# Reshaping a nanobody against stage V sporulation protein S

The surface of stage V sporulation protein S covered by this nanobody comprised an extended stretch near the N-terminus, adjoining strands and a largely nonpolar helix face. All structures and binding outcomes here were computed, not measured.

Target: MESNKDTQSQSPQVPKKVDRTVTGPLGEDSPQLLQVASGSTPSSVAGAIAGMIREKGYCELQAIGAGAVNQSVKAIAIARGYMAPSGIDLVCIPAFVDVKISGEDRTAIKFVIEPRHQRTH

Starting nanobody: QVQLVETGGGLVQPGGSLRLSCAASGFTFSYYAVGWARQVPGKGLEWVSYITSRGRTNYQDSVKGRFTISRDNAKSTVYLQMNSLKPEDTAVYYCATAIYDIDLGQYVYSWGQGTQVTVSS

The two are predicted to dock like this:
């Protein structure tokens, strides 16, 4: 019995995430934005920050609620350590933003993260 | 958590119409391009249409003039109006967006569960 012949790598009802860089029609319009949750792992977020800074020179985080803000600040602190060997010193600017999620208005904090421009301090 | 839920599929005769809806939650819908893909029986997944965050639309050649994509950011919903349906439009239709996956370090597609459209006399 066995005749299960090929490697169906996906559930037939729901396609799974593709494991490569998004190069199709939706990727061009994607924001440089990470949605941080209270359950997010700061070191994983920090790795994503570092990748976006290396690729595009800036990164934004969006956090709703105190737990997400806490994880965001931790992640930014860790990312500064990741980038220091490359000579890149990150700063962030927090701001309130109103966003709509699931039809509901929510207030978030957005962190704009970028390399420090004034090195002479 | 990102969720996309499609509705509006069903059985329709050739020449008929259907309107698909995709309700989005767990992310700031207005920031992202969203689109529709379909899986035709016996074939792979193919893009049908997408709409950018600013409202620019794109259509596969085989559906131009028959299908119309639109979005309602206040309801976090994208629509696909399908007119002049043909048997070859028979497929499972999926809603999708591209959101950064922190653990993979890249943008990936997030998909809904799909809705069946069957065009048959």
């Amino acid at each position: 019995m066995e005749s299960n012949k090929d490697t169906q790598s996906q559930s037939p009802q729901v396609p799974k995430k593709v494991d490569r860089t998004v190069t199709g029609p939706l990727g061009e319009d994607s924001p440089q934005l990470l949605q941080v949750a209270s359950g997010s792992t700061p070191s994983s977020v920090a790795g994503a920050i570092a990748g976006m800074i290396r690729e595009k020179g800036y990164c934004e985080l969006q956090a709703i609620g105190a737990g997400a803000v806490n994880q965001s600040v931790k992640a930014i602190a860790i990312a500064r350590g990741y980038m220091a060997p490359s000579g890149i010193d990150l700063v962030c600017i927090p701001a309130f933003v109103d966003v709509k999620i699931s039809g509901e208005d929510r207030t978030a904090i957005k962190f704009v993260i970028e390399p420090r421009h004034q090195r002479t301090h | 958590q990102v969720q996309l839920v499609e509705t509006g599929g069903g059985l329709v005769q050739p020449g008929g119409s259907l309107r698909l809806s995709c309700a989005a939650s767990g992310f700031t819908f207005s920031y992202y391009a969203v689109g529709w893909a379909r899986q035709v029986p016996g074939k792979g997944l193919e893009w049908v249409s997408y709409i950018t965050s600013r409202g620019r639309t794109n259509y596969q050649d085989s559906v131009k003039g028959r299908f119309t994509i639109s979005r309602d950011n206040a309801k976090s919903t994208v629509y696909l109006q399908m007119n002049s349906l043909k048997p070859e439009d028979t497929a499972v239709y999926y809603c999708a967006t591209a959101i950064y996956d922190i653990d993979l370090g890249q943008y990936v597609y997030s998909w809904g569960q799909g809705t069946q459209v069957t065009v048959s006399s």

Numbering is sequential along each chain, without an antibody scheme. Initially, the binder's CDR1 lay against the strands, CDR2 met target P25, L26 and D29, and CDR3 reached from target R20 to M52. Each mutant was compared with the baseline, the best design so far. Mutations always refer to the binder.

## 1. R56L/I102V

So here's the deal with R56L/I102V: it was predicted to bind far worse. CDR2 position 56 had no steady contact either way. In CDR3, I102 had touched target L34, S44 and V45, whereas the shorter valine met V45 and A48. Binder S53 also lost its hydrogen bonds to target D29. Neither mutation was isolated, and both were dropped.

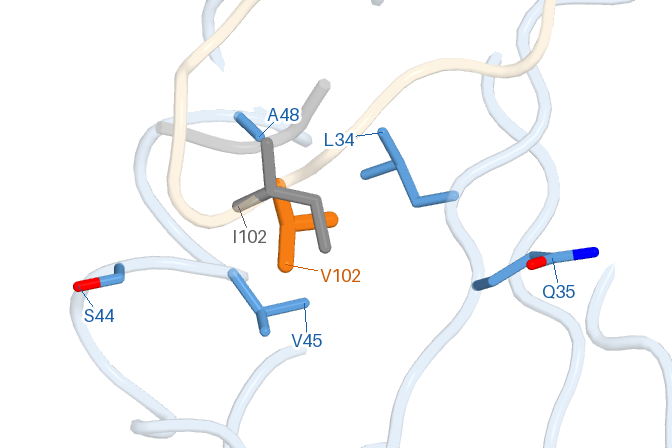
I102V near target L34, S44, V45 and A48, with the old side chain gray, the new one orange and target residues blue. In every panel, a dashed line is a polar contact in that particular model; the text follows the consensus of the predictions, so the two can differ.

## 2. A33S/Y100H

The A33S/Y100H change hurt predicted binding badly, leaving no reliable pose. CDR1's A33 had rested against target L26 and D29, and CDR3's Y100 against L34, A48 and M52. Both replacements were more polar, which may have suited these mostly greasy neighbors poorly.

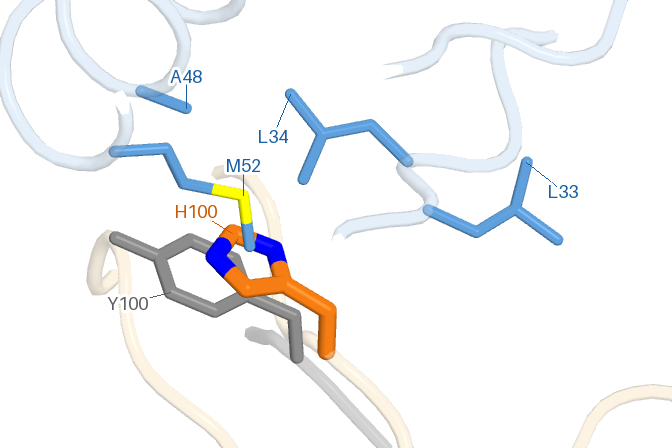
Y100H with target L33, L34, A48 and M52.

## 3. Y109L

The Y109L mutant was predicted to associate more readily than the baseline, and replaced it. In CDR3, Y109 had touched target V22 and L26 and hydrogen-bonded to the G24 backbone. Leucine instead packed against target T23, while its backbone hydrogen-bonded to R20. Binder A98 gained contact with T23, and binder Y50 lost L26. The smaller side chain perhaps let the two backbones pair.

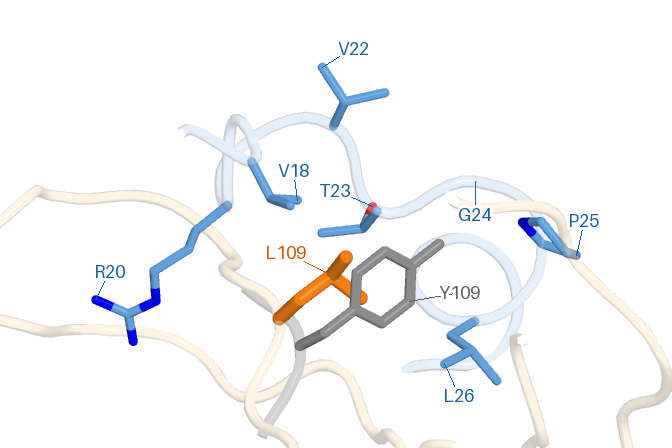
Y109L among target R20, V22, T23, G24 and L26.

## 4. Y107R

With Y107R, the prediction was much weaker binding. CDR3's Y107 had lain against target S30 and hydrogen-bonded to Q32 and the P31 backbone. Arginine can also donate hydrogen bonds, but this mutant could not be placed confidently, so the cause remained unclear.

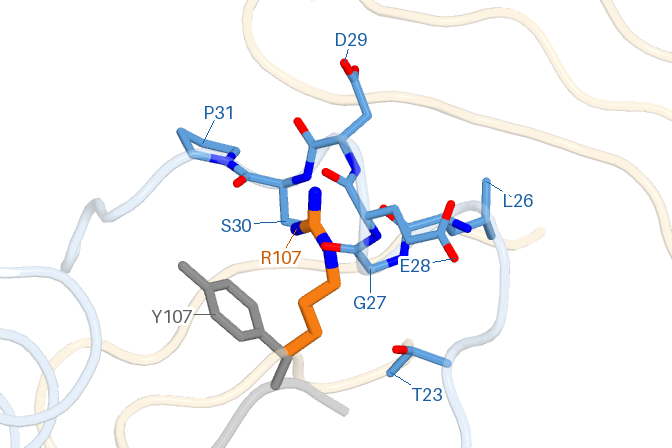
The Y107R mutant laid onto the baseline pose, near target D29, S30 and P31.

## 5. F27Y/Y31R/Y100R

The F27Y/Y31R/Y100R change was very damaging to modelled binding. In CDR1, F27 had only grazed the target, while Y31 covered target L33 and V99. Y100 had occupied the L34/A48/M52 patch. Putting charges on these hydrophobic surfaces was plausibly costly, though no dependable pose emerged to show it.

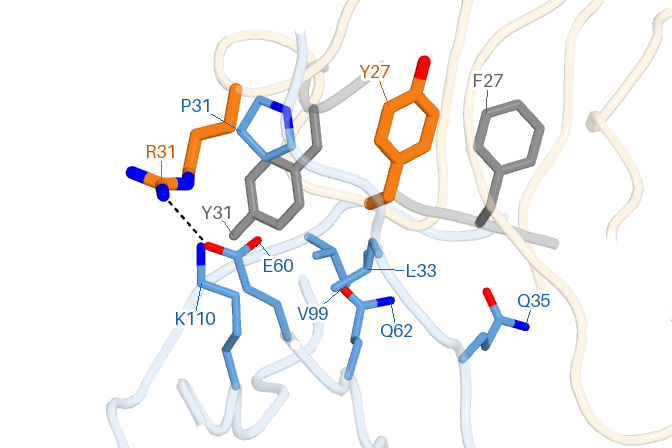
Y31R and F27Y near target L33, Q35 and V99.

## 6. T28L/D103Y/V108Y

T28L/D103Y/V108Y was expected to associate far less readily, and its placement was uncertain. CDR1's T28 had hydrogen-bonded to target Q62 and touched V99, and leucine lacks the hydroxyl for that bond. In CDR3, D103 had brushed target S44 and V108 had met R20, where bulky tyrosines may have caused crowding.

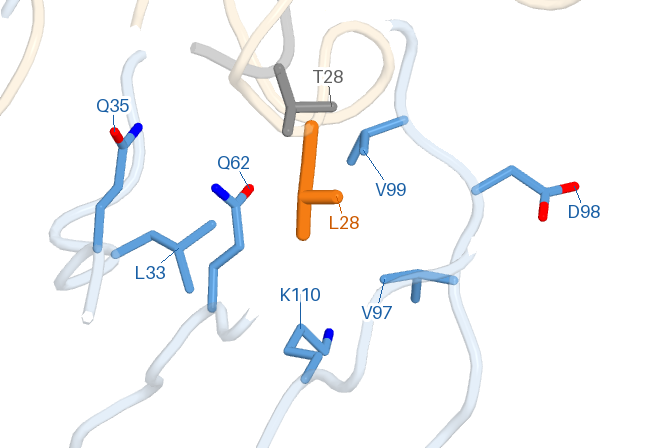
T28L beside target Q35, Q62 and V99.

## 7. Y32F/A33L/S53V

The verdict on Y32F/A33L/S53V was far worse predicted binding, without a trustworthy pose. CDR1's Y32 had rested on target P31, and A33 on L26 and D29. CDR2's S53 had hydrogen-bonded to D29 through both backbone and side chain. Valine removed that hydroxyl and leucine added bulk nearby, either of which could have mattered.

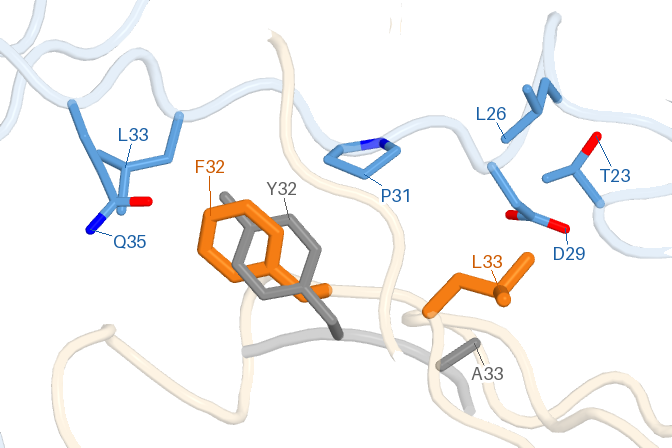
Y32F and A33L near target L26, D29 and P31.

## 8. G26Q/T97F

The G26Q/T97F change sharply reduced predicted binding and gave no convincing complex. The backbone of CDR1's G26 had hydrogen-bonded to target Q35 and S102, while CDR3's T97 had scarcely reached L26. Glycine allows backbone angles that other residues resist, so glutamine may have distorted the loop; alternatively, phenylalanine lacked room.

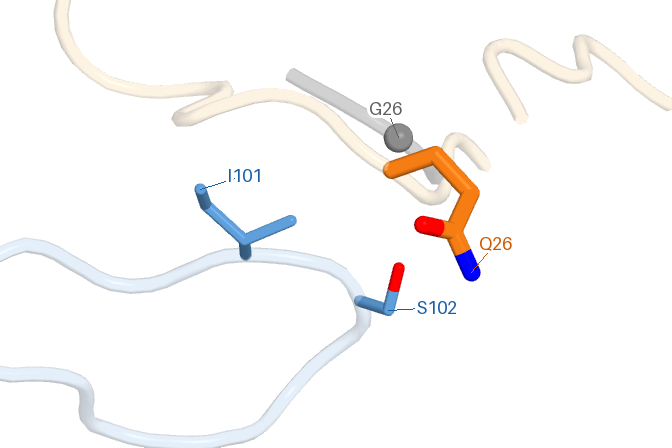
The G26Q mutant laid onto the baseline pose, beside target I101 and S102.

## 9. G35A/D103I

G35A/D103I was modelled as associating less readily, in a shifted pose. Alanine at the end of CDR1 packed against target L26, which glycine had hardly reached, while I103 lost the aspartate's faint contact with S44. Binder A33 left L26, binder S53 lost its side-chain bond to D29, and binder Q106 left T21. The added contact apparently did not repay these losses, and the baseline stayed.

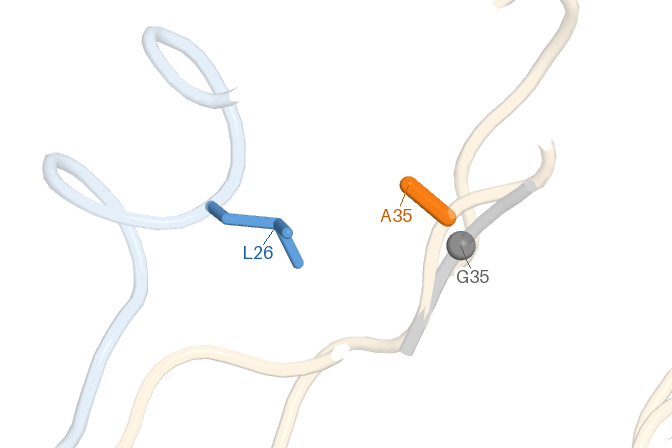
G35A next to target L26.

## 10. T52L/I102Y

Here's the deal with T52L/I102Y: it was predicted to bind better, and became the baseline. CDR2 position 52 touched target D29 before and after. In the baseline, I102 had met target S44 and V45; tyrosine also covered L34 and A48 and hydrogen-bonded to the Q35 backbone. A long ring with a polar tip seemed well matched to this site. Binder V108 gained target T21, although binder A98 lost its bond to S30.

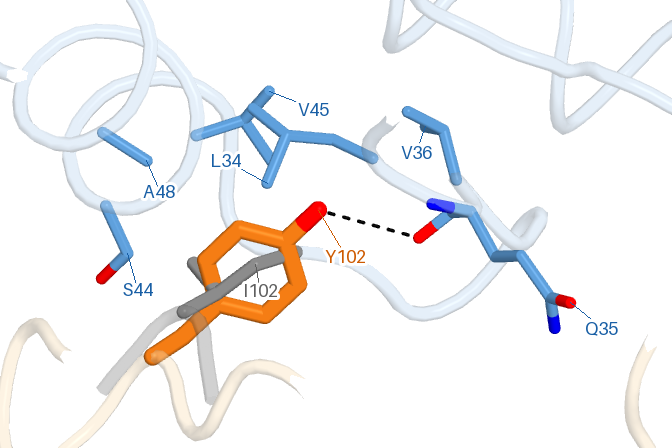
I102Y with target L34, Q35, S44, V45 and A48.

## 11. A33T/Y100T/Y102K

The A33T/Y100T/Y102K change hurt computed binding severely, and no pose was credible. It enlarged A33 beside target L26 and D29 and removed both CDR3 rings from the surface around target L34 and A48. Short threonine and charged lysine were probably poor covers for that patch.

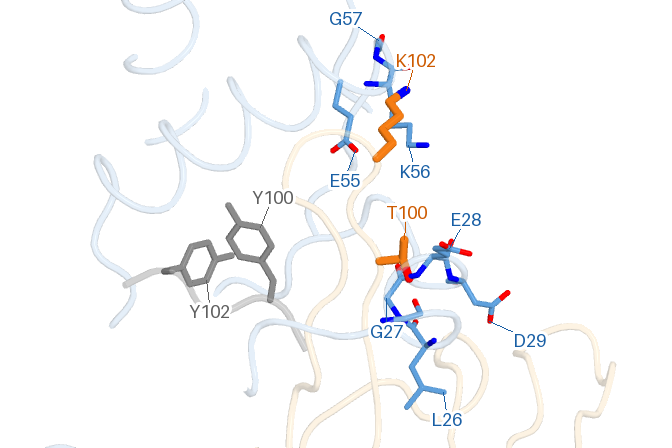
Y102K and Y100T, with the mutant laid onto the baseline pose, near target D29, E55 and K56.

## 12. Y32N/L52Y

Y32N/L52Y was predicted to associate much less readily. Asparagine barely reached target P31, where the ring had packed. Y52 kept contact with target D29 and added a hydrogen bond to E28, and framework W47 gained P25. However, binder G26 lost its bond to Q35, and binder L109 lost a backbone bond to R20. These outlying losses may have outweighed the gains.

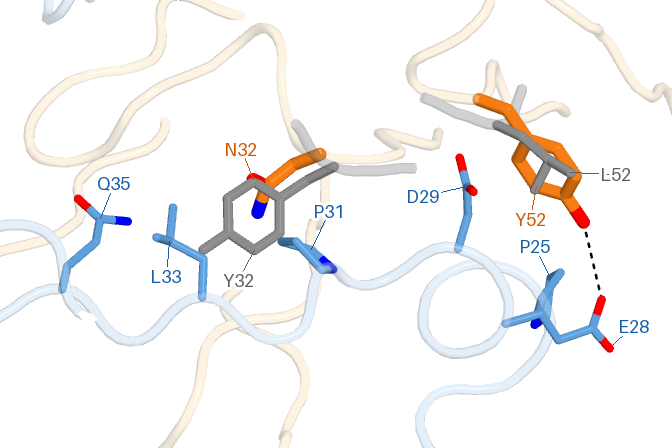
L52Y and Y32N near target E28, D29 and P31.

## 13. Q106K/Y107R/V108S

For Q106K/Y107R/V108S, the prediction was stronger binding, making it the baseline. K106 still touched target T21, while S108 kept R20 but lost T21. R107 gave up the tyrosine's packing on target S30 and M52, kept the P31 backbone bond, hydrogen-bonded to S30 and Q32, and formed a salt bridge with E55. Binder A98 regained its bond to S30.

Y107R alone had fared badly in mutant 4. Its new neighbors, or the intervening T52L/I102Y, may have allowed arginine to settle here, so no single mutation earned the credit.

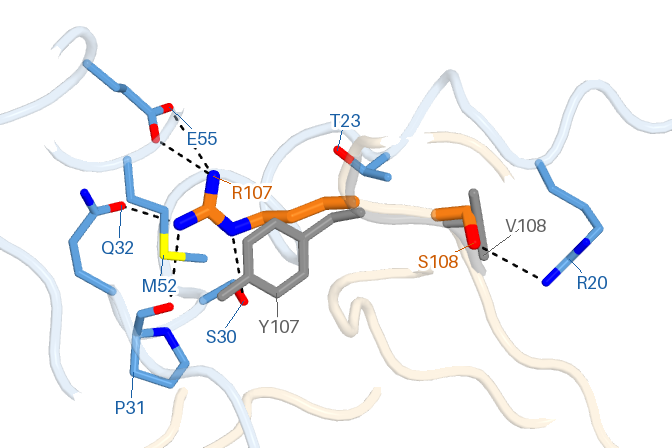
Y107R and V108S with target R20, S30, P31, Q32 and E55.

## 14. Y102L/R107T/L109E

The Y102L/R107T/L109E change greatly weakened predicted binding and left the pose unresolved. Leucine lacked the hydroxyl that had bonded to target Q35, threonine could not form a salt bridge with E55, and glutamate brought charge where L109 had packed against T23 and L26. Any of these could have contributed.

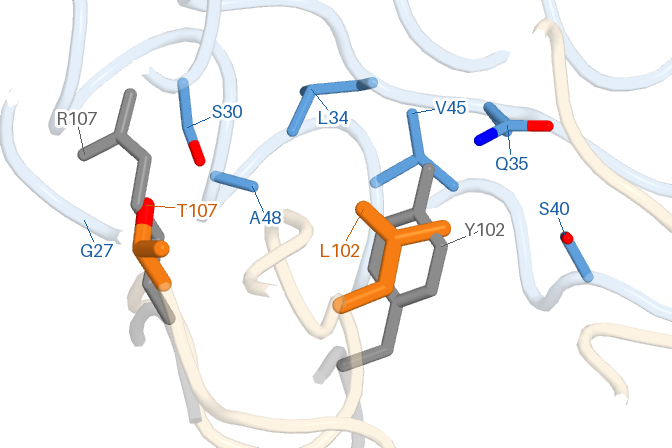
Y102L and R107T near target S30, L34, Q35, V45 and A48.

## 15. L52T

The L52T reversion was expected to associate less readily than the baseline, which kept leucine. Both residues touched target D29, so local contacts did not explain the difference. Farther away, framework L45 and Y94 lost target P15, and Y94 lost its bond to the Q13 backbone. Leucine's benefit may therefore have been indirect.

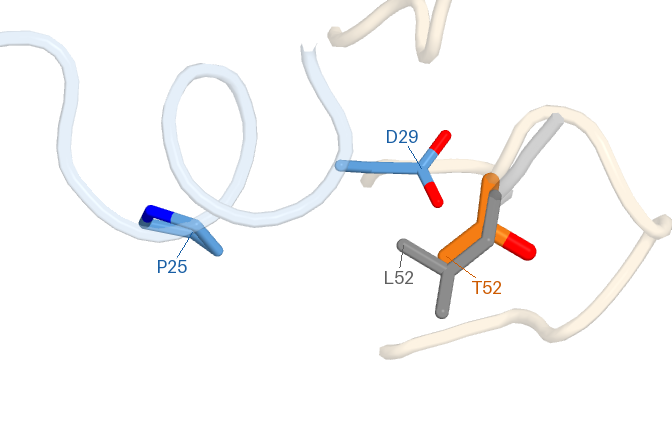
L52T beside target P25 and D29.

## 16. Y32N/Y102I

The result for Y32N/Y102I was far worse predicted binding, in a shifted pose. N32 still touched target P31. I102 kept target L34, S44 and V45 but lost A48 and the Q35 bond. Binder Y31, L45 and W47 found new contacts, yet binder G26 lost its bond to S102, and binder T28 lost Q35 and V99. As in mutant 12, Y32N coincided with lost CDR1 bonds, though it was never tested alone.

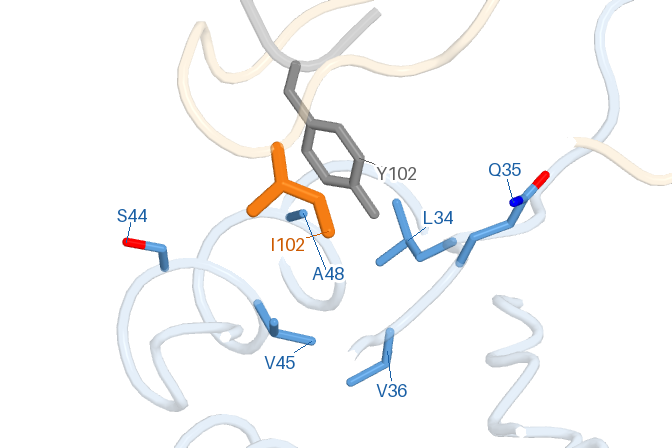
Y102I with target L34, Q35, S44, V45 and A48.

## What the target wants from a binder

The best design was mutant 13, carrying T52L/I102Y/Q106K/Y107R/V108S/Y109L. It was predicted to bind far better than the starting nanobody, with a confidently modelled interface.

Final nanobody: QVQLVETGGGLVQPGGSLRLSCAASGFTFSYYAVGWARQVPGKGLEWVSYILSRGRTNYQDSVKGRFTISRDNAKSTVYLQMNSLKPEDTAVYYCATAIYDYDLGKRSLSWGQGTQVTVSS

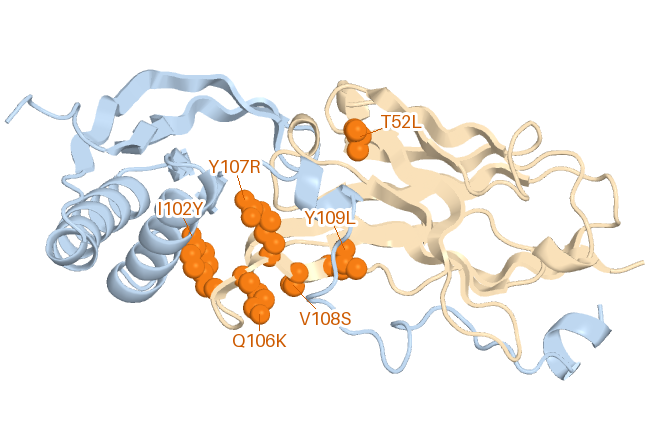
The final complex, with the target pale blue, the binder pale orange and side chains that differ from the start as orange spheres.

The predictions favored tyrosines at binder 100 and 102, covering the target surface formed by L34, V45, A48 and M52. They favored leucine at 109, with its backbone paired to target R20, and leucine over threonine at 52. Arginine at 107 reached target E55, but was favored only in the later design, alongside K106 and S108.

The favored designs also kept binder G26 and T28 bonded to target Q35, S102 and Q62, aromatic Y31 and Y32 on L33 and P31, a small A33 against L26, and S53 bonded to D29. The predictions argued against charged or smaller replacements for the interface tyrosines at 31, 32, 100 and 102, and against new contacts gained at the expense of existing hydrogen bonds. Most of these cautions came from combined mutations, so they remained inferences about individual positions.